# Side-chain edits to a minibinder for Funneliformis 12655_t:CDS:1

The target is 12655_t:CDS:1, a protein from the fungal genus Funneliformis, and the sequence used may be one domain of it.

Target sequence: MKVQIILLFFIAYLASESYAKQCKISCKGKNVHEIGGSGSGCYGLDPSDPFRSCEASTPGTSYEFFDDFGCKGSVVRSGQDFVVFRPPPVKAKSVKISCP

Starting binder, 94 residues: DAAINLAYELQKIIQAALAKGKSIEEIAKLVQAAAKKKGFSVEFEQAGDNKLAPGSKIYVMLKDPDDDDNVPYPVAKLIIDKNGKPVLSPPQFQ

Structure prediction before any mutation:
């Protein structure tokens, strides 16, 4: 009896978490960089391959690029959905991804 | 950057061609000719097996031959609508 009720809450909880994990961006410099996939958060970057464009997997995804690690320092560029970057290409140490 | 300026020009060409009802093949010809004049090449890349199915995406990929890596990157996206017609999903420029 009580185990059934706990399982139902557990299933509902898992379904909730599934919906939160649907967002990443694909950014292109010299190489392709897939970033995200764990929901909204801060992601570290290697600034040695500046980005020329980014595209989000999910409509409504926004992203902010920072000049320091841990999404600290100044925002050097931002975007939503599909962006082509005007010169200079984006050289950043971290990116904050916000999933819809 | 000459590549980004060309990306803007290509998007304008695509928009004008779509407004005139041109096919993807006709658009590709126009876009590739314009890019070639500037010393670039363009490839059209499709995700999936059937490029005319509704919801299919076709990426306009720009290659700069002077770039040592020569890795193409997307500068425009065409999405096939429910009637089989391509619609430009333009990027933002930042």
């Amino acid at each position: 009896m009580k185990v059934q009720i706990i399982l139902l809450f557990f299933i509902a909880y898992l379904a909730s978490e599934s919906y939160a994990k649907q967002c990443k961006i694909s950014c292109k410099g010299k190489n392709v960089h897939e970033i995200g996939g764990s929901g909204s958060g801060c992601y570290g970057l290697d600034p040695s391959d500046p980005f020329r464009s980014c595209e989000a997997s999910t409509p409504g995804t926004s992203y902010e690029f920072f000049d320091d690690f841990g999404c600290k320092g100044s925002v050097v560029r931002s975007g939503q959905d599909f962006v082509v970057f005007r010169p200079p290409p984006v050289k950043a140490k971290s990116v904050k991804i916000s999933c819809p | 950057d000459a590549a980004i300026n060309l990306a803007y020009e290509l998007q304008k060409i695509i928009q004008a061609a779509l407004a005139k009802g041109k096919s993807i093949e006709e658009i590709a010809k126009l876009v590739q000719a314009a890019a070639k004049k500037k010393g670039f090449s363009v490839e059209f890349e499709q995700a999936g097996d059937n490029k005319l199915a509704p919801g299919s995406k076709i990426y306009v990929m720009l290659k700069d031959p002077d770039d040592d890596d020569n890795v193409p990157y997307p500068v425009a996206k065409l999405i096939i609508d429910k009637n089989g017609k391509p619609v430009l999903s333009p990027p933002q420029f930042q």

The site lies on the target's strands and adjoining loops, where F82, V83 and V84 offer nonpolar surface and K28, K30, R52, E55 and R86 supply charge. The starting binder pairs its C-terminal strand with the target's backbone from F82 to R86. All structures and outcomes here come from computation, not from measurement. Every edit is in the binder, and each candidate is built on, and compared with, the best design so far.

## Around target F82 and the flanking loops

When P91→A is modeled, the complex is about as stable as before, and the starting design stays in place. Binder P91, in a loop, rests on target F82, V83 and V84. Alanine keeps F82 and V84 but gives up V83, while binder K57 gains a salt bridge to target E55. The full proline ring appears dispensable.

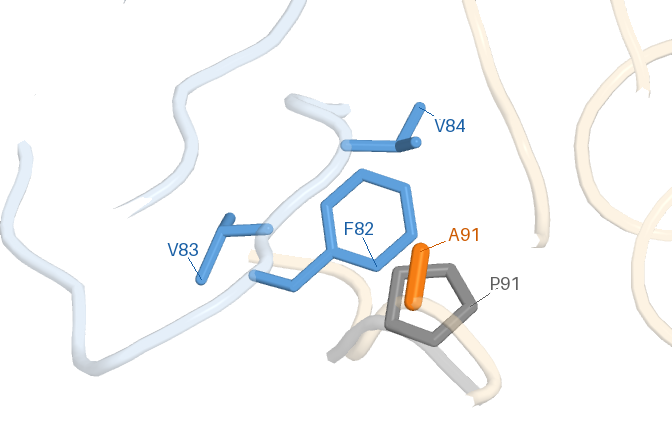
P91→A beside target F82, V83 and V84, with the old side chain gray, the new one orange and target residues blue. These views use one predicted model apiece and draw its polar contacts as dashes; the text counts only contacts that most of the models share.

Bearing K77→Y and P91→G, the binder is predicted to bind less strongly, and both edits are dropped. Binder K77 normally pairs with target E55 and lies against F82. Tyrosine removes its positive charge, while glycine strips the side chain from position 91 and loosens the loop. The candidate has no reliable placement, and either edit could be responsible.

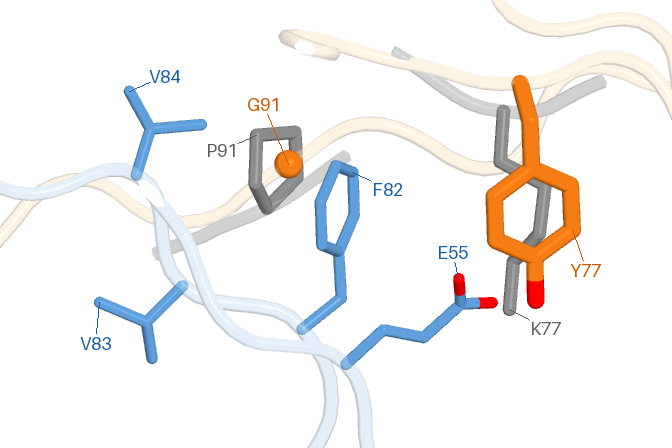
K77→Y and P91→G with target E55, F82, V83 and V84.

Together, D1→E and D69→E seem to diminish predicted affinity and are set aside. Binder D1 touches target P87, and binder D69 forms a salt bridge with target K30. Both edits keep the charge and add a methylene. With the binding mode now uncertain, contacts cannot explain the cost.

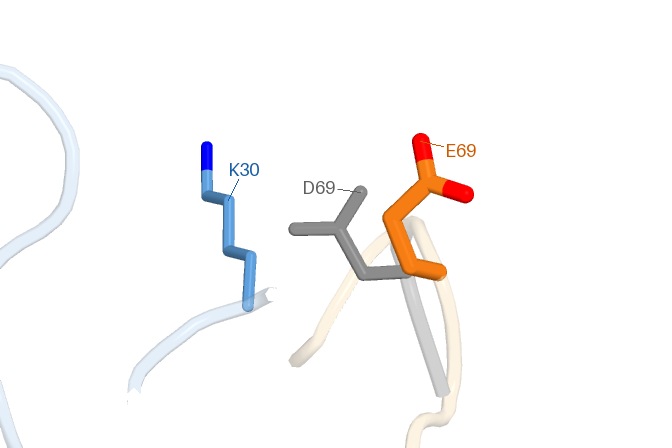
D69→E near target K30, with the variant laid onto the earlier design's pose.

Following P74→F, the binder is expected to bind more weakly, so proline stays. Binder P74 sits in a strand against target F82. A second aromatic ring could in principle stack there, but no dependable complex emerges. Phenylalanine may be too large, or proline's backbone constraint may matter.

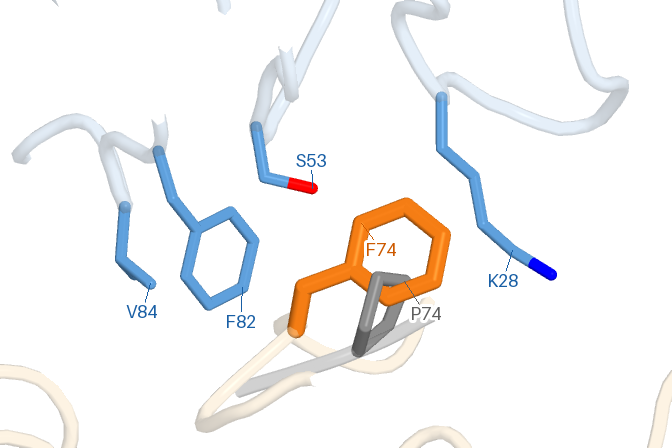
P74→F among target K28, S53, F82 and V84.

## The paired strand and the loop facing target K28 and K30

Predicted affinity after D1→K and Q92→L is sharply reduced, and neither edit is retained. The first reverses a charge beside target P87. The second puts a nonpolar side chain on a strand residue whose backbone hydrogen-bonds to target F82 and V84. Leucine could still make those bonds, but the pose is unresolved and the two effects cannot be separated.

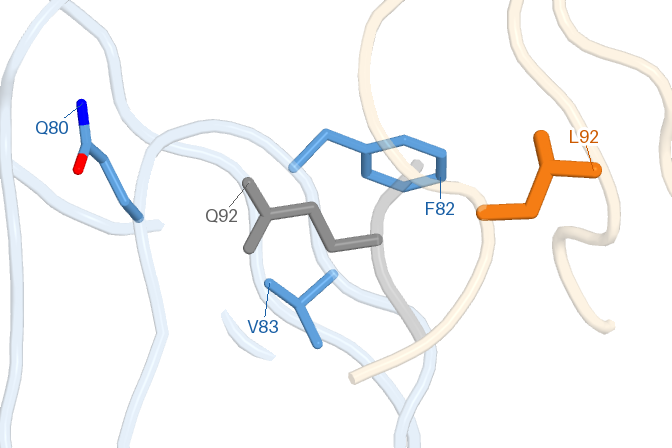
Q92→L beside target Q80, F82 and V83.

When P72→L is modeled, the complex is destabilized, and the edit is discarded. Binder P72 makes a backbone hydrogen bond to target K28. The candidate's position on the target is uncertain, but proline may hold this loop in a shape that leucine does not maintain.

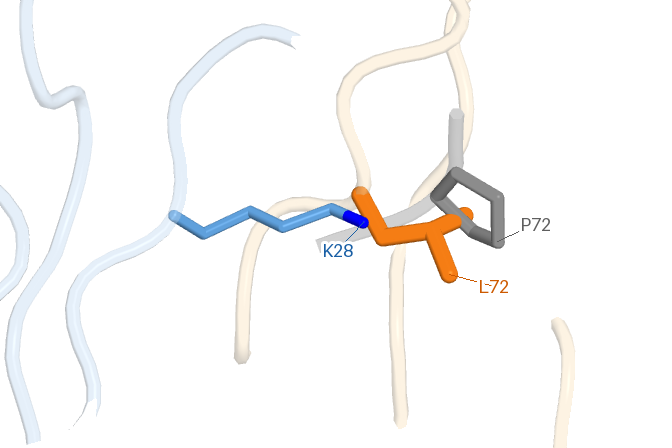
P72→L near target K28.

Bearing P91→W, the binder is predicted to bind less strongly, and P91 remains. No trustworthy pose is found. Since proline and alanine both fit against target F82 and V84, the space there plausibly suits a compact side chain better than an indole ring.

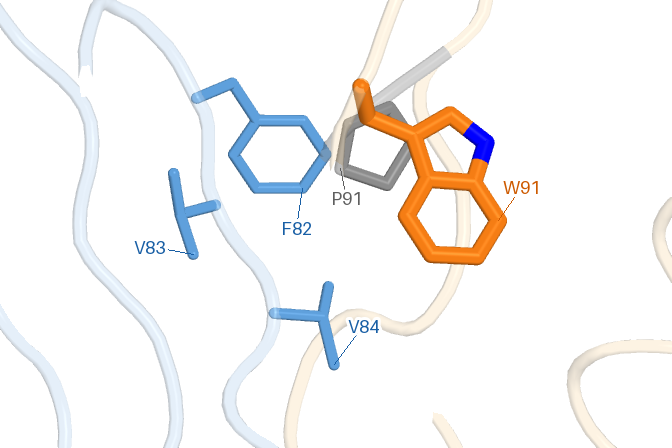
P91→W with target F82, V83 and V84.

Y8→H with P72→R seems to diminish predicted affinity greatly, and the pair is rejected. Binder Y8, on the first helix, hydrogen-bonds to target R86, which the shorter histidine may not reach. Arginine removes the loop proline, as leucine did, and brings positive charge near target K28. Without a settled pose, the loss cannot be assigned to either edit.

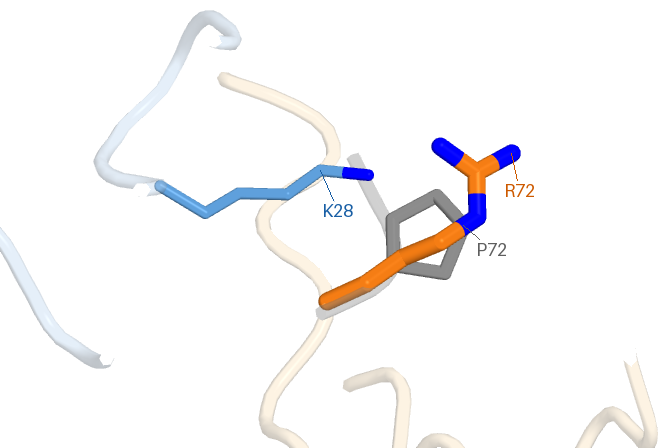
P72→R near target K28, with the variant laid onto the earlier design's pose.

Following D69→E alone, the binder is expected to bind about as strongly as before, and the edit is not adopted. Glutamate still touches target K30 but lacks aspartate's salt bridge, so that bridge appears to contribute little. The earlier loss with D1→E and D69→E therefore probably reflects D1→E or the combination.

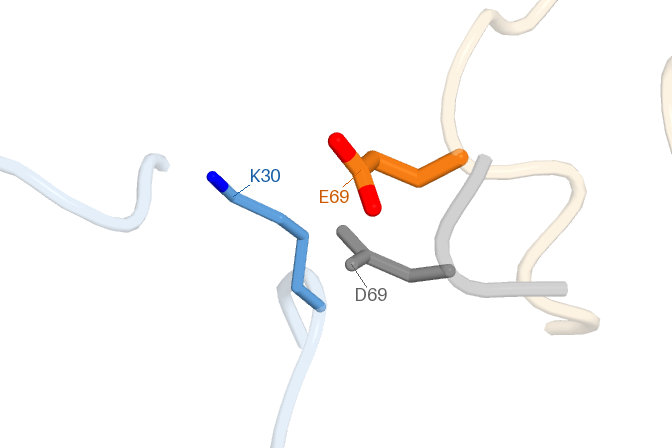
D69→E beside target K30.

Predicted affinity after Q92→I is essentially unchanged, leaving the starting design as the best so far. Isoleucine, which suits strands, preserves the backbone hydrogen bonds to target F82 and V84, although binder Q94 loses contact with target F85. Position 92 seems to act mainly through its backbone.

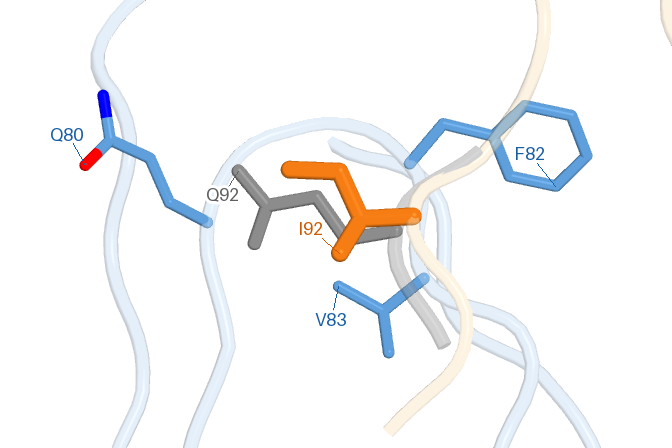
Q92→I beside target Q80, F82 and V83.

## The C-terminal segment and the loop facing target R52

When P90→I is modeled, the complex is greatly stabilized, and this candidate becomes the best design so far. Both side chains only graze target F82, so direct contact does not explain the gain. Elsewhere, binder M61 meets target K28, and binder V71 shifts from target K30 to G29 and R52. Binder D1 leaves target P87, and binder D69 no longer packs against target K30. Replacing this loop proline may let the binder seat itself differently.

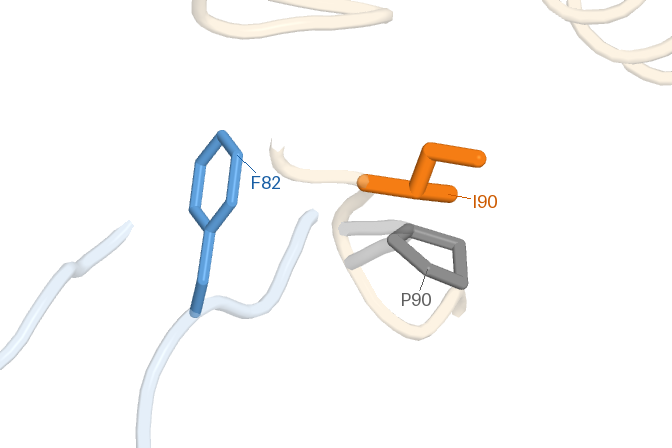
P90→I near target F82.

Bearing V71→I and Q94→L, the binder is predicted to bind more strongly, and both edits are carried forward with I90. The larger I71 keeps target G29 and R52, reaches P89 and adds a backbone hydrogen bond to R52. Binder D69 also gains a salt bridge to target R52. Binder L94 retains the backbone pairing with target V84 and R86 and the packing on V83, but not on F85. Added nonpolar burial could help at either position, and neither edit is tested alone.

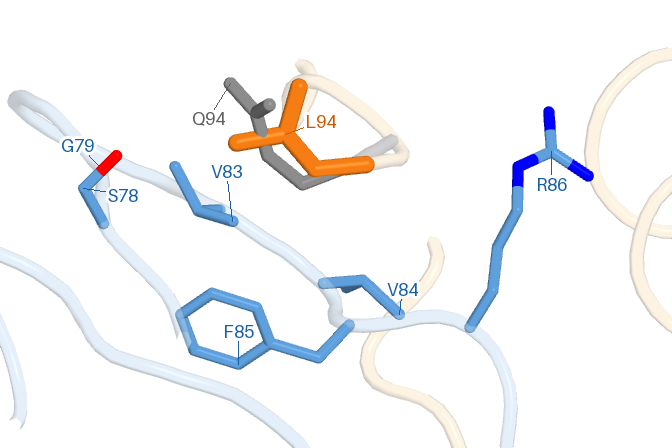
Q94→L among target S78, G79, V83, V84, F85 and R86.

K77→R with F93→A seems to diminish predicted affinity, so neither is kept. Arginine reproduces lysine's contacts with target E55 and F82, whereas alanine nearly loses phenylalanine's contact with target V84. Binder I71 also loses its hydrogen bond to target R52, while binder L94 regains target F85. Uncovering V84 is a plausible cause, though the pair does not isolate it.

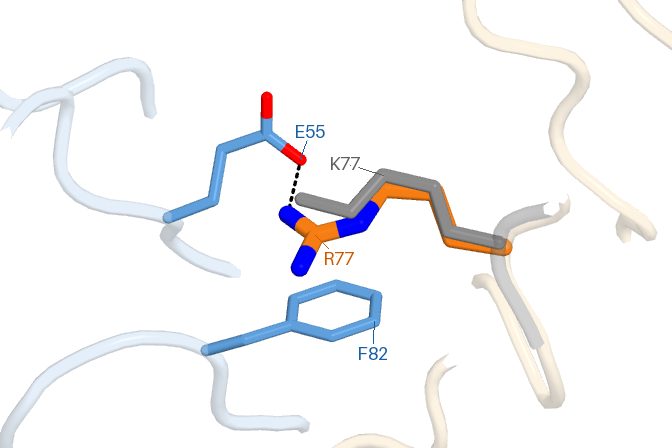
K77→R with target E55 and F82.

## The strands over target R52, F82 and V84

Following Y73→F, the binder is expected to bind more strongly, and this becomes the best design so far. Removing the hydroxyl ends a hydrogen bond to target R52, but the ring still lies against R52 and V84. Binder D67 and D69 lose their salt bridges to R52, and D69 leaves target P89. Meanwhile, binder K57 pairs with target E55 and binder L94 contacts target F85. Ring packing may matter more here than polar bonds to R52, which must compete with water.

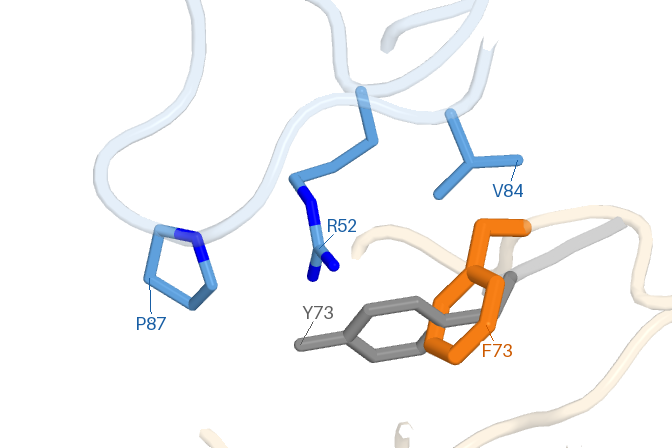
Y73→F with target R52, V84 and P87.

Predicted affinity after F93→L is reduced, and phenylalanine is retained. Leucine still contacts target V84, so no lost contact accounts for the result. Taken with the alanine candidate, this suggests that a broad aromatic ring covers the valine better than smaller side chains do.

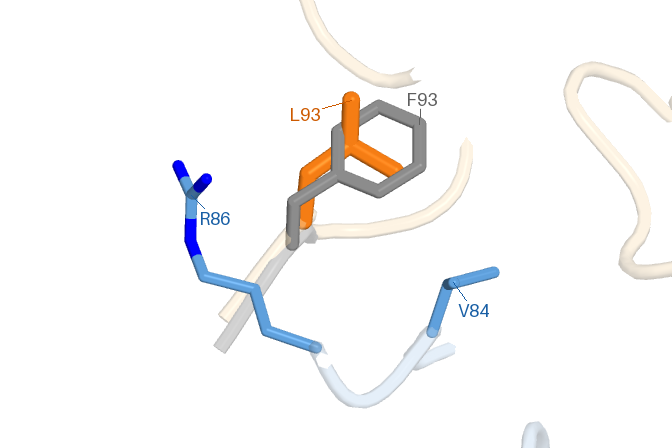
F93→L beside target V84 and R86.

When F73→D is modeled, the complex is destabilized, and F73 stays. Aspartate forms a salt bridge with target R52, as does binder D67, and still touches target V84, but the ring's packing on R52 is gone. Binder I71 trades target P89 for K30, and binder P72 hydrogen-bonds to target K28. The binder's K57 and L94 lose target E55 and F85, respectively. Charge pairing apparently does not repay the loss of the ring and the placement of a carboxylate beside valine.

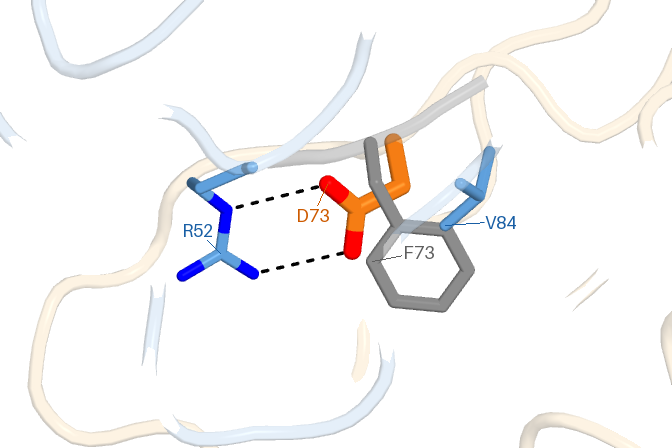
F73→D with target R52 and V84.

Bearing A76→W, the binder is predicted to bind far less strongly, and the edit is dropped. Tryptophan, like alanine, only brushes target F82, and the sole new contact is a salt bridge from binder D67 to target R52. Contacts do not explain the loss, but the bulky ring may disturb the binder's own packing around this strand.

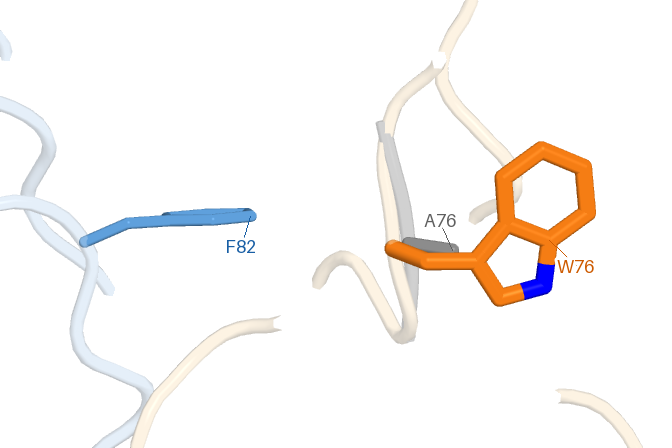
A76→W near target F82.

## What the predictions favor

The best design overall carries V71→I, Y73→F, P90→I and Q94→L. Its interface is modeled with confidence, and it is predicted to bind far more strongly than the starting design.

Final sequence: DAAINLAYELQKIIQAALAKGKSIEEIAKLVQAAAKKKGFSVEFEQAGDNKLAPGSKIYVMLKDPDDDDNIPFPVAKLIIDKNGKPVLSIPQFL

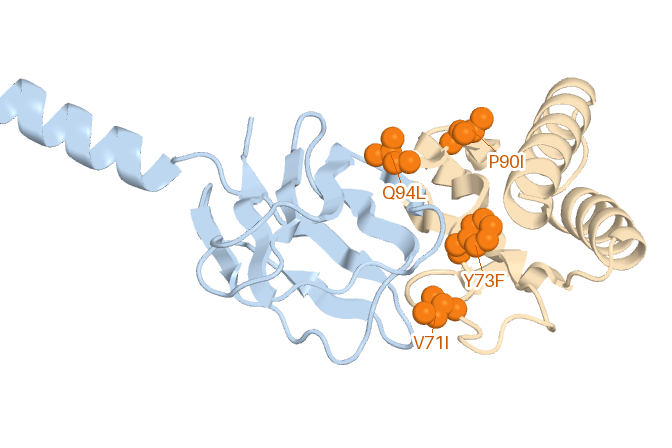
The final complex, with the target pale blue, the binder pale orange and the side chains that differ from the start as orange spheres.

The predictions favor a binder that pairs backbone with the target through positions 92 and 94 and covers target F82 to F85 with well-fitted nonpolar groups. That means phenylalanine at binder positions 73 and 93, proline at 74 and a compact residue at 91. Isoleucine is favored over proline at 90, apparently through an indirect effect. Binder I71, against target G29, R52 and P89, is favored jointly with L94.

Around this core, binder K57, Y59 and K77 provide charged or hydrogen-bonding partners for target E55, and binder M61 rests on target K28. Target R52 appears better served by packing along its side chain than by added salt bridges. The predictions disfavor large aromatics at binder positions 74, 76 and 91, leucine in place of P72 or F93, and aspartate in place of the ring at 73.